User: The target is riboflavin biosynthesis protein from Brachyspira.

Target sequence: MNQVVINDFCKIDIKKGSVVTIGKFDGVHKGHQKLIKYTVNMAKKYNLLSVVMIIRKKNVSIYNMEENISFIKALGVNYIIVIDFLPEFYTMEAKEFFNRLIEYYKMKRIVIGEDFAFGKDRVGDIDFLKRYALEKGVNVNIVNFLNHCGDKVSSSKIRDCLSNGEVDNVSKMLGRNYSMSGIIIHGNALGRKIGYPTANLELNDSIFVPKMGVYSSLVKIGNSAKLYKALTFIGISNINKELRVESHILDFSKMIYGKKITVIFLKYIRDNIKVNSIEEVKSLLEKDEYNVRKYFKRRKKCLLQQTKN

Starting minibinder: MSNKELIEYMDKFEDSELKDAEKVIEVKKKFKKLQGGNIYAVHQMRRFLRSQAEDMDEYEEIKEELKKI

In silico complex, binder last:
């Protein structure tokens, strides 16, 4: 399948015509997947091409744009259009924006969520869209919200859950394990001295950091398929006074400075604890390791039972 | 500042059409008012403010102003 990514709002030669959907798509959560899959299915049904337009705003995101695009590509989209949320875009009148979708993508159908609005001052709401699309001969499909435990699945709900350490609930809303990737920079010298070396993850200000504390996790190093059990710590660095993410990888002793890793967050274990001595730090970390190994032992047993189907 | 207030504020700012330094300054005034609360929310808000910079000069200006609080 040929998939095209375009970082501009310009005319594209889509001879067959298109089905278009629009959103921020941060996280590509289950609600986004529902919308995008519907768009792809409509495109196939009517012999059209699928277009996903991403509105890129500066925010503290669940994933970076490259990661979000990768998740969207996995859903089978033909065209991905990335539009920066700049004055020339957000001051555009709703009718003009809609007309450009028709002109630029030969849009025959638009697929939107229940809370969709566009154009200057968000004048292009659902009611406007239905009226103007009818006038222009464009079909409209509205996709209902997806709920999780009585709440709407949304990027805002996911960030709220992350801020409370609920990484397991986040993974359910994403339809994949929540993860954070980055380059490993120098670890904590104290950790090495007490037998618990850590890999310090270089953070981007644009990526949302979960609640401070200790997490059970898995670590993937580079492109290797191997997953290592890990303790992941989120706290405030004394050096630069910023949030930091560090992983202690179990049964692992190789130097990985400068390598890219992916931290897969599984469960919040505990708050950070003030410790008054090196002996207390070591005792706490030994308890953490024991609890994480116990967690993975129970998880393996549960997974073996599920695979009997 | 609670975690919920942090998320609500970030969402409202994301929907704003204004990105200039004057808005960042107004946000810093509110940030000072909230500094006595949740340390996680304060640091996440600092990262949010830096992420709004349009260029490196603005980023450094925000970074320096945040050091004062």
């Amino acid at each position: 399948m040929n998939q095209v990514v375009i970082n501009d709002f310009c005319k594209i030669d889509i001879k067959k015509g298109s089905v278009v959907t629009i959103g921020k798509f941060d996280g590509v959560h289950k609600g986004h997947q529902k919308l995008i899959k519907y768009t792809v299915n409509m495109a196939k049904k009517y012999n059209l091409l699928s277009v996903v337009m991403i509105i890129r705003k500066k925010n503290v995101s669940i994933y970076n744009m490259e990661e979000n695009i990768s998740f969207i590509k996995a859903l089978g989209v033909n065209y991905i259009i990335v539009i920066d949320f700049l004055p020339e875009f957000y001051t555009m009148e709703a009718k003009e924006f809609f007309n450009r979708l028709i002109e630029y993508y030969k849009m025959k159908r638009i697929v939107i969520g229940e809370d969709f609005a566009f154009g200057k001052d968000r004048v292009g709401d659902i009611d406007f869209l239905k009226r103007y699309a009818l006038e222009k001969g464009v079909n409209v499909n509205i996709v209902n919200f997806l709920n999780h435990c009585g709440d709407k699945v949304s990027s805002s709900k996911i960030r709220d859950c992350l801020s409370n350490g609920e990484v397991d609930n986040v993974s359910k809303m994403l339809g994949r394990n929540y993860s954070m990737s980055g380059i490993i920079i120098h670890g904590n010298a104290l950790g090495r001295k007490i037998g618990y070396p850590t890999a310090n993850l270089e953070l981007n200000d644009s990526i949302f950091v979960p609640k401070m504390g200790v997490y059970s996790s898995l670590v993937k190093i580079g492109n290797s398929a191997k997953l290592y059990k890990a303790l992941t710590f989120i706290g405030i660095s004394n050096i630069n006074k910023e949030l930091r993410v560090e992983s202690h990888i179990l049964d692992f002793s190789k130097m990985i400075y400068g390598k890219k890793i992916t931290v897969i967050f599984l469960k919040y274990i505990r708050d950070n604890i003030k410790v008054n001595s090196i002996e207390e730090v070591k005792s706490l970390l030994e308890k953490d390791e024991y609890n994480v190994r116990k967690y993975f032992k129970r998880r393996k047993k549960c997974l073996l039972q599920q695979t009997k189907n | 500042m609670s975690n919920k207030e942090l998320i609500e504020y970030m969402d409202k700012f994301e929907d704003s059409e204004l990105k200039d330094a004057e808005k960042v300054i107004e946000v810093k005034k509110k940030f000072k008012k909230l500094q006595g609360g949740n340390i996680y929310a304060v640091h996440q808000m600092r990262r949010f403010l830096r992420s709004q910079a349009e260029d490196m000069d603005e980023y450094e200006e925000i970074k320096e102003e945040l050091k004062k609080i």

Expert: Every structure and binding verdict here comes from computed predictions of the interface, not from measurement.

User: Weaker or stronger: the binder with I7->V?

Expert: Neither, by prediction. In helix 1, valine rests against the target's R159, D160 and F208 just as isoleucine does, so the extra carbon seems dispensable. Binder N3 loses its hydrogen bond to target N164 at no evident cost. The starting design remains the current lead.

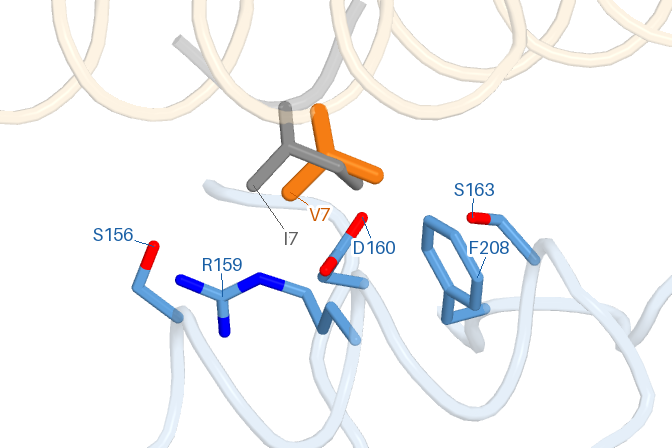
I7->V, with the old side chain gray, the new one orange, and target residues including R159, D160 and F208 blue. These views use one predicted model apiece and draw its polar contacts as dashes; the discussion ignores those that don't recur across predictions.

User: After R47->L, how well does this binder bind?

Expert: Less well than before, the predictions say. From helix 3, arginine forms a salt bridge with target D205, hydrogen-bonds to the backbone of N204 and I207, and touches L243. Leucine keeps only the packing against D205, and probably suffers because it cannot make those polar bonds.

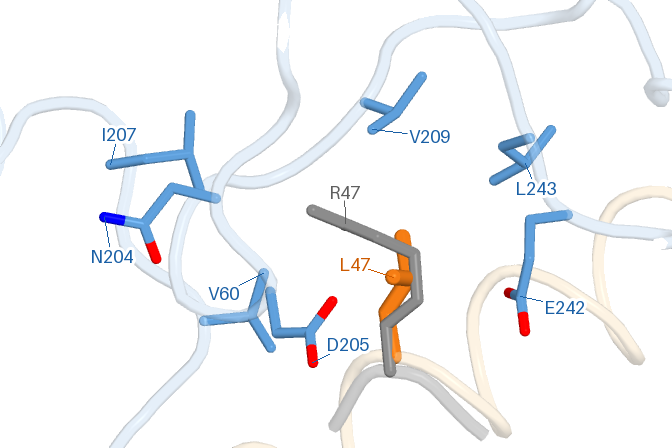
R47->L beside target N204, D205, I207 and L243.

User: Quick question: does R47->I improve binding?

Expert: No, predicted binding is worse. Isoleucine lies against target V60 and D205, but the salt bridge and backbone hydrogen bonds are gone. A new hydrophobic contact apparently cannot replace them.

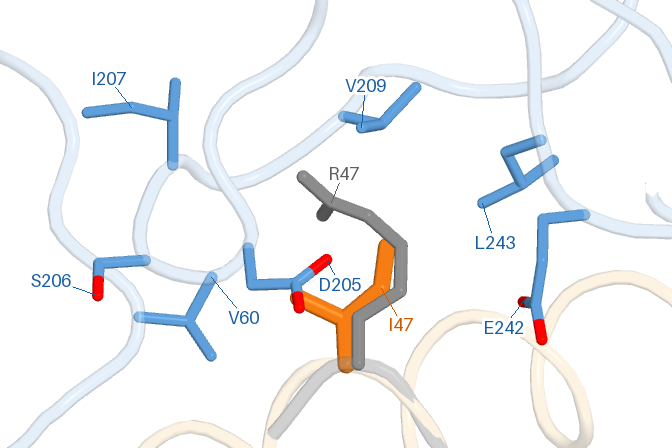
R47->I near target V60, D205 and I207.

User: Is the F48->H mutant worse at binding than the current lead?

Expert: No, it is predicted to be equivalent, and is not kept. This helix 3 position loses contact with target N59 but retains V60, which either ring seems able to cover. Binder Q52 and A53 also give up some contact with target K58.

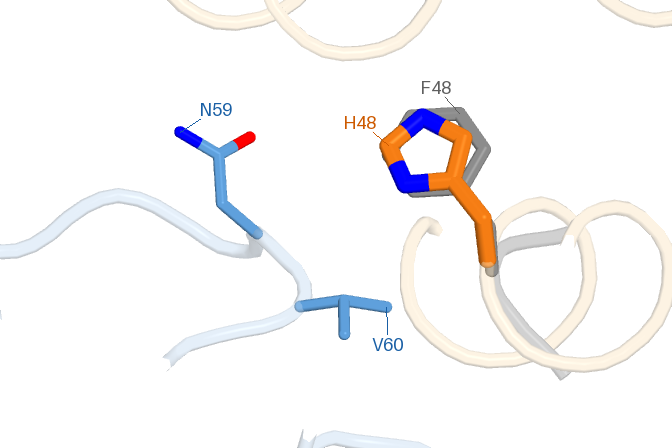
F48->H with target N59 and V60.

User: Before I put R47->H on the order sheet, does it hurt binding?

Expert: Yes, binding is expected to suffer. Histidine still hydrogen-bonds to the target backbone at N204 and I207, and bonds to D205 too, but loses the salt bridge and the L243 contact. This suggests that arginine's charge and reach matter beyond hydrogen bonding alone.

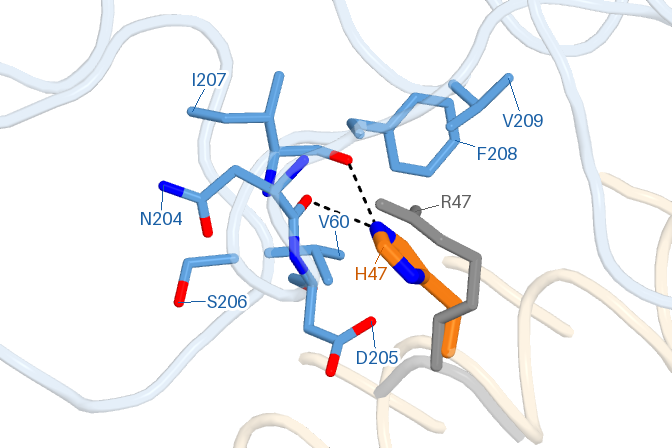
R47->H among target N204, D205 and I207.

User: Describe how the R47->W mutant binds compared with the current lead.

Expert: It is predicted to bind far more weakly. No reliable bound arrangement emerges, so its contacts are unknown. Plausibly the bulky, uncharged ring cannot fit where arginine reaches target D205 and the neighboring backbone.

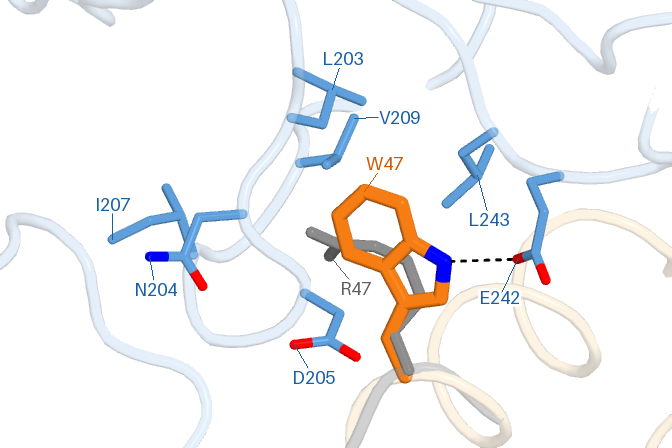
R47->W with target N204, D205, I207 and L243.

User: Does H43->Y make binding weaker or stronger?

Expert: Neither, as modelled, so the current lead stands. Both rings reach from helix 3 to the target's hydrophobic I236 and L243. Tyrosine exchanges a hydrogen bond to the backbone of target K241 for packing against that residue, apparently an even trade.

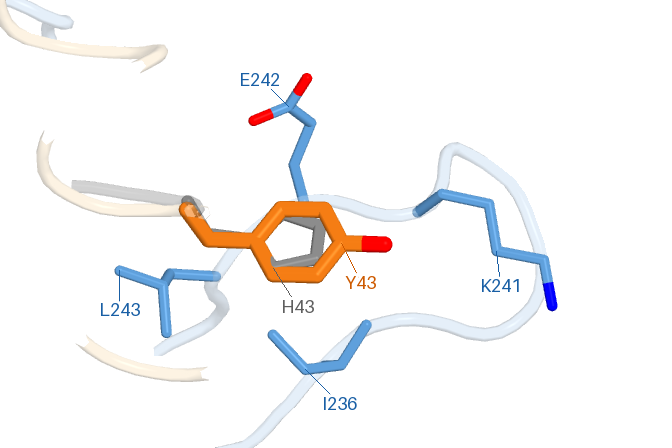
H43->Y beside target I236, K241 and L243.

User: How well does the binder do after A53->Q?

Expert: Its computed binding is weaker than before. In helix 3, the alanine backbone hydrogen-bonds to target K58, whereas glutamine makes no lasting contact. Binder Y40 also loses touch with target L243. Since F48->H sheds the same K58 bond harmlessly, that loss alone does not explain the result.

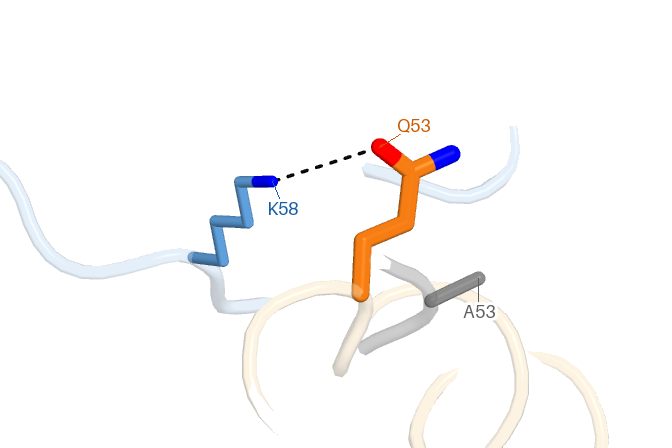
A53->Q near target K58.

User: Does K19->D make the binder bind better?

Expert: No, predicted binding stays about the same, and the edit is dropped. Neither residue at this loop position holds on to the target, which probably explains why reversing the charge matters so little.

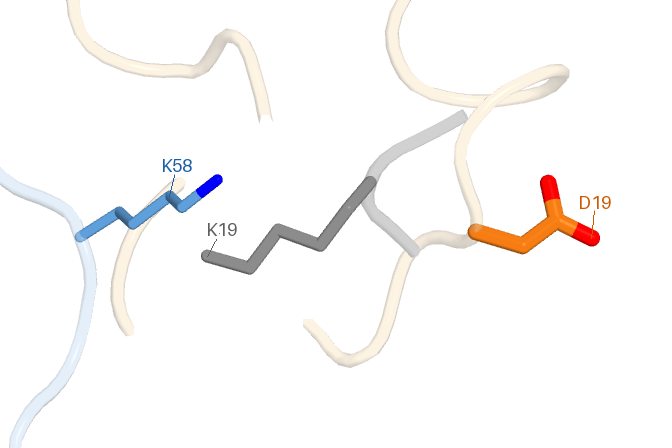
K19->D with target K58.

User: Is the E54->I mutant worse than the current lead?

Expert: Yes, it is predicted to be far worse. This helix 3 glutamate only grazes target K58, and the mutant cannot be placed on the target with confidence. So slight a contact does not account for so large a drop, though a hydrophobic side chain may be ill suited beside the charged lysine.

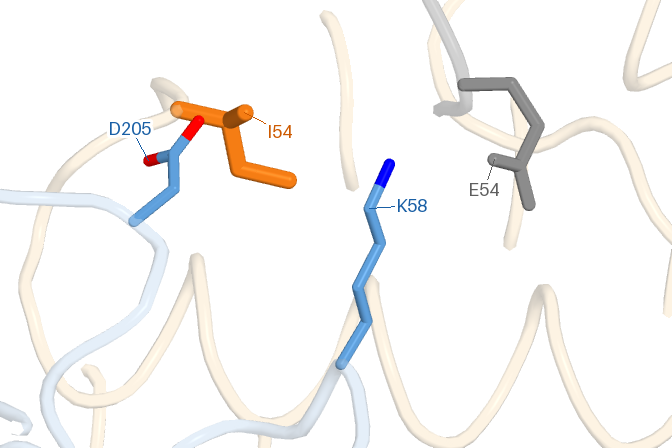
E54->I overlaid on the earlier design's pose, with target K58 and D205.

User: Before I order N3->Y, tell me: does it hurt binding?

Expert: Yes, modelled binding suffers. The helix 1 asparagine hydrogen-bonds to target N164 and the backbone of S163, while tyrosine merely leans on S163. I7->V loses the N164 bond without penalty, so the missing S163 bond or the added bulk is the likelier cause.

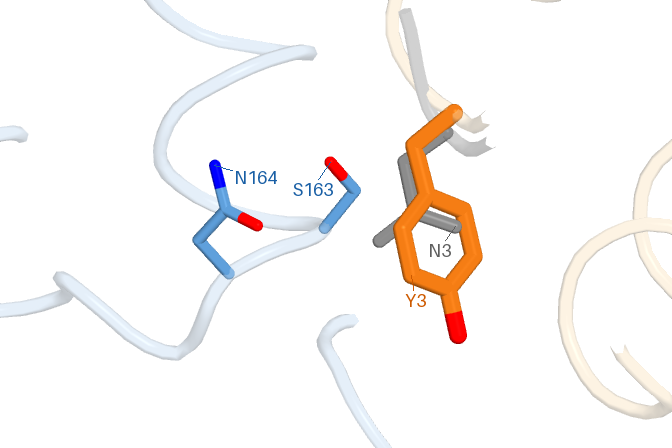
N3->Y beside target S163 and N164.

User: How does the Q44->N mutant compare with the current lead?

Expert: It is expected to bind more weakly. Glutamine extends from helix 3 to sit against target F208 and hydrogen-bond to the V209 backbone. Asparagine has the same amide but only brushes V209 and L243, suggesting that it is one carbon too short.

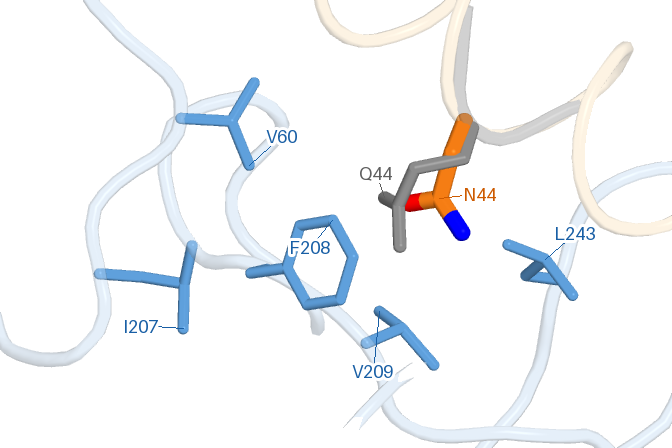
Q44->N near target F208, V209 and L243.

User: Weaker or stronger with K4->A?

Expert: Neither, by prediction. The helix 1 lysine has no stable partner and alanine only skims target D160, so there seems little to lose or gain.

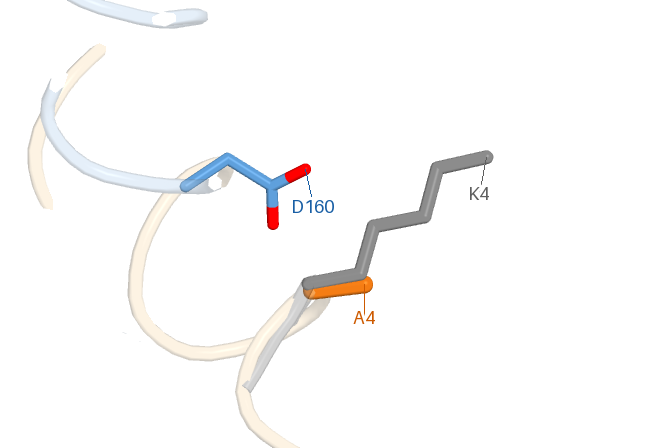
K4->A with target D160.

User: After E17->H, how well does it bind?

Expert: About as well as before, the predictions suggest. Both side chains at this loop position rest on target Y90. Histidine removes a negative charge near target D121, but easing that likely repulsion brings no clear benefit. The starting design is still the current lead.

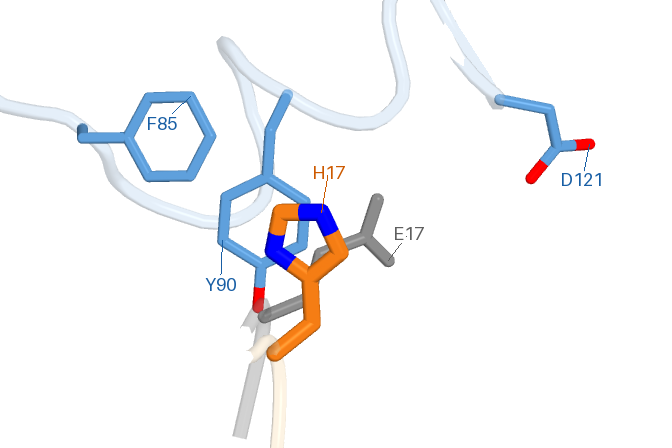
E17->H near target F85, Y90 and D121.

User: Quick question: does S51->Y improve binding?

Expert: Yes, predicted binding goes up, and this mutant becomes the current lead. The small helix 3 serine hardly reaches the target, while tyrosine lies against K58 and N59 on one target loop and D205 and S206 on another. Its ring probably fills the space between them. Binder D55 also gains a salt bridge with target K58, and binder R46 a hydrogen bond to the target's K241 backbone, although some other contacts lapse.

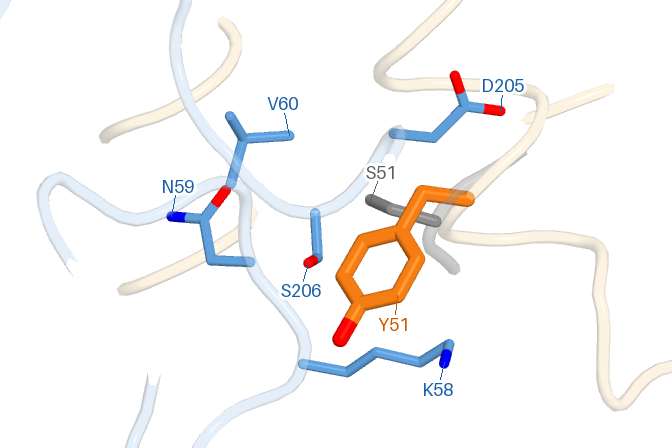
S51->Y among target K58, N59, D205 and S206.

User: With V27->A added, is binding worse than for the current lead?

Expert: No, it is predicted to be better, so the current lead now carries both edits. Neither residue at this helix 2 position has a lasting target contact, and binder N3 and E14 lose contacts with target N164 and N59, respectively. The contacts do not explain the gain; a shift in how the binder's helices settle together is one possibility.

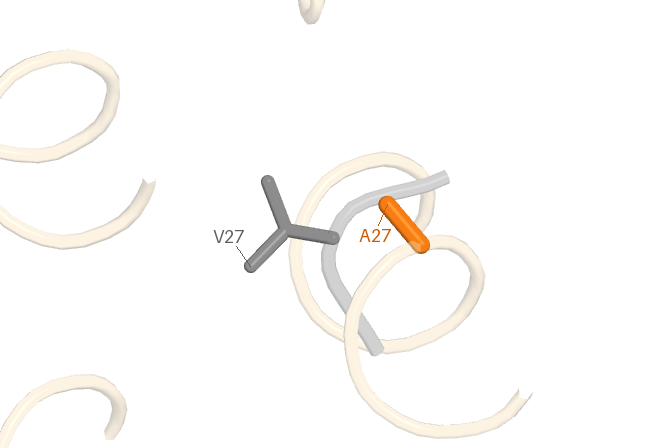
V27->A, with the old binder overlaid on the new pose.

User: Before Q52->R goes on the order sheet, does it hurt binding?

Expert: No, it is essentially neutral in the predictions, and is not carried forward. Like glutamine, arginine reaches from helix 3 to touch target K58 and hydrogen-bond to its backbone. The added charge finds no new partner.

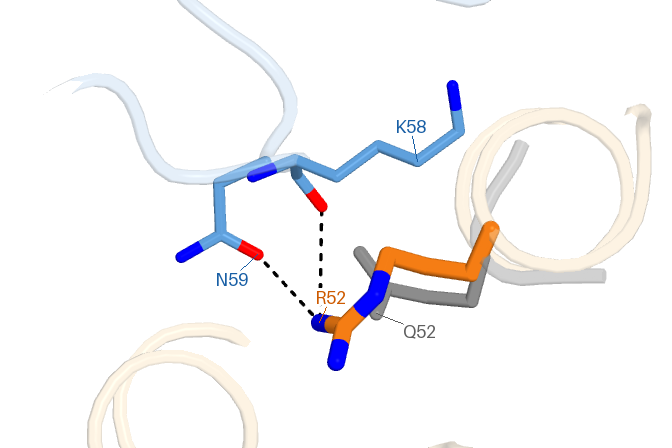
Q52->R beside target K58 and N59.

User: Which design is best overall?

Expert: The one with V27->A + S51->Y, which has a confidently modelled interface and is predicted to bind far better than the start.

Its sequence: MSNKELIEYMDKFEDSELKDAEKVIEAKKKFKKLQGGNIYAVHQMRRFLRYQAEDMDEYEEIKEELKKI

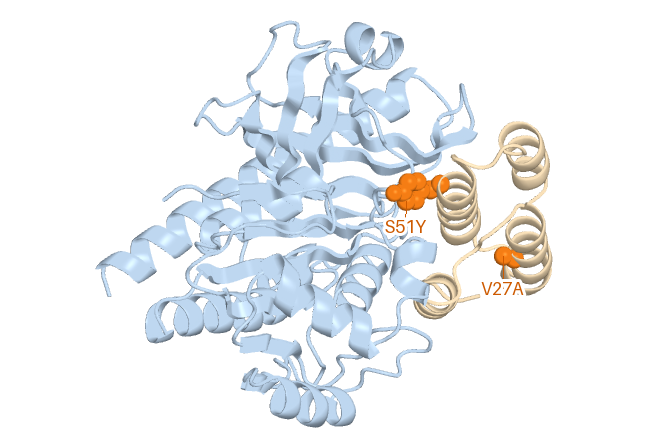
The whole final complex, with the target pale blue, the binder pale orange, and the side chains changed by V27->A + S51->Y as orange spheres.

User: What does this target want from a binder?

Expert: The predictions favor a helix 3 that combines long polar side chains with rings. Arginine at binder position 47 pairs with target D205 and the nearby backbone, glutamine at 44 reaches the backbone of target V209, and tyrosine at 51 spans the target loops bearing K58 and D205. Binder positions 43 and 48 each accept the other ring tried. Binder Y40 lies along target P210 to M212, and binder R50 pairs with target D205 and E242, though no edit tests either.

In helix 1, they favor asparagine at 3 for the backbone of target S163, and isoleucine or valine at 7 against target F208. The binder's D11 and E14, also untested, offer negative charges to target R159 and K24. Away from the interface, alanine is preferred to valine at binder position 27.

On the binder, the predictions argue against hydrophobic or aromatic replacements for R47, especially tryptophan, and strongly against isoleucine at 54. They also disfavor shortening Q44, tyrosine at 3 and glutamine at 53.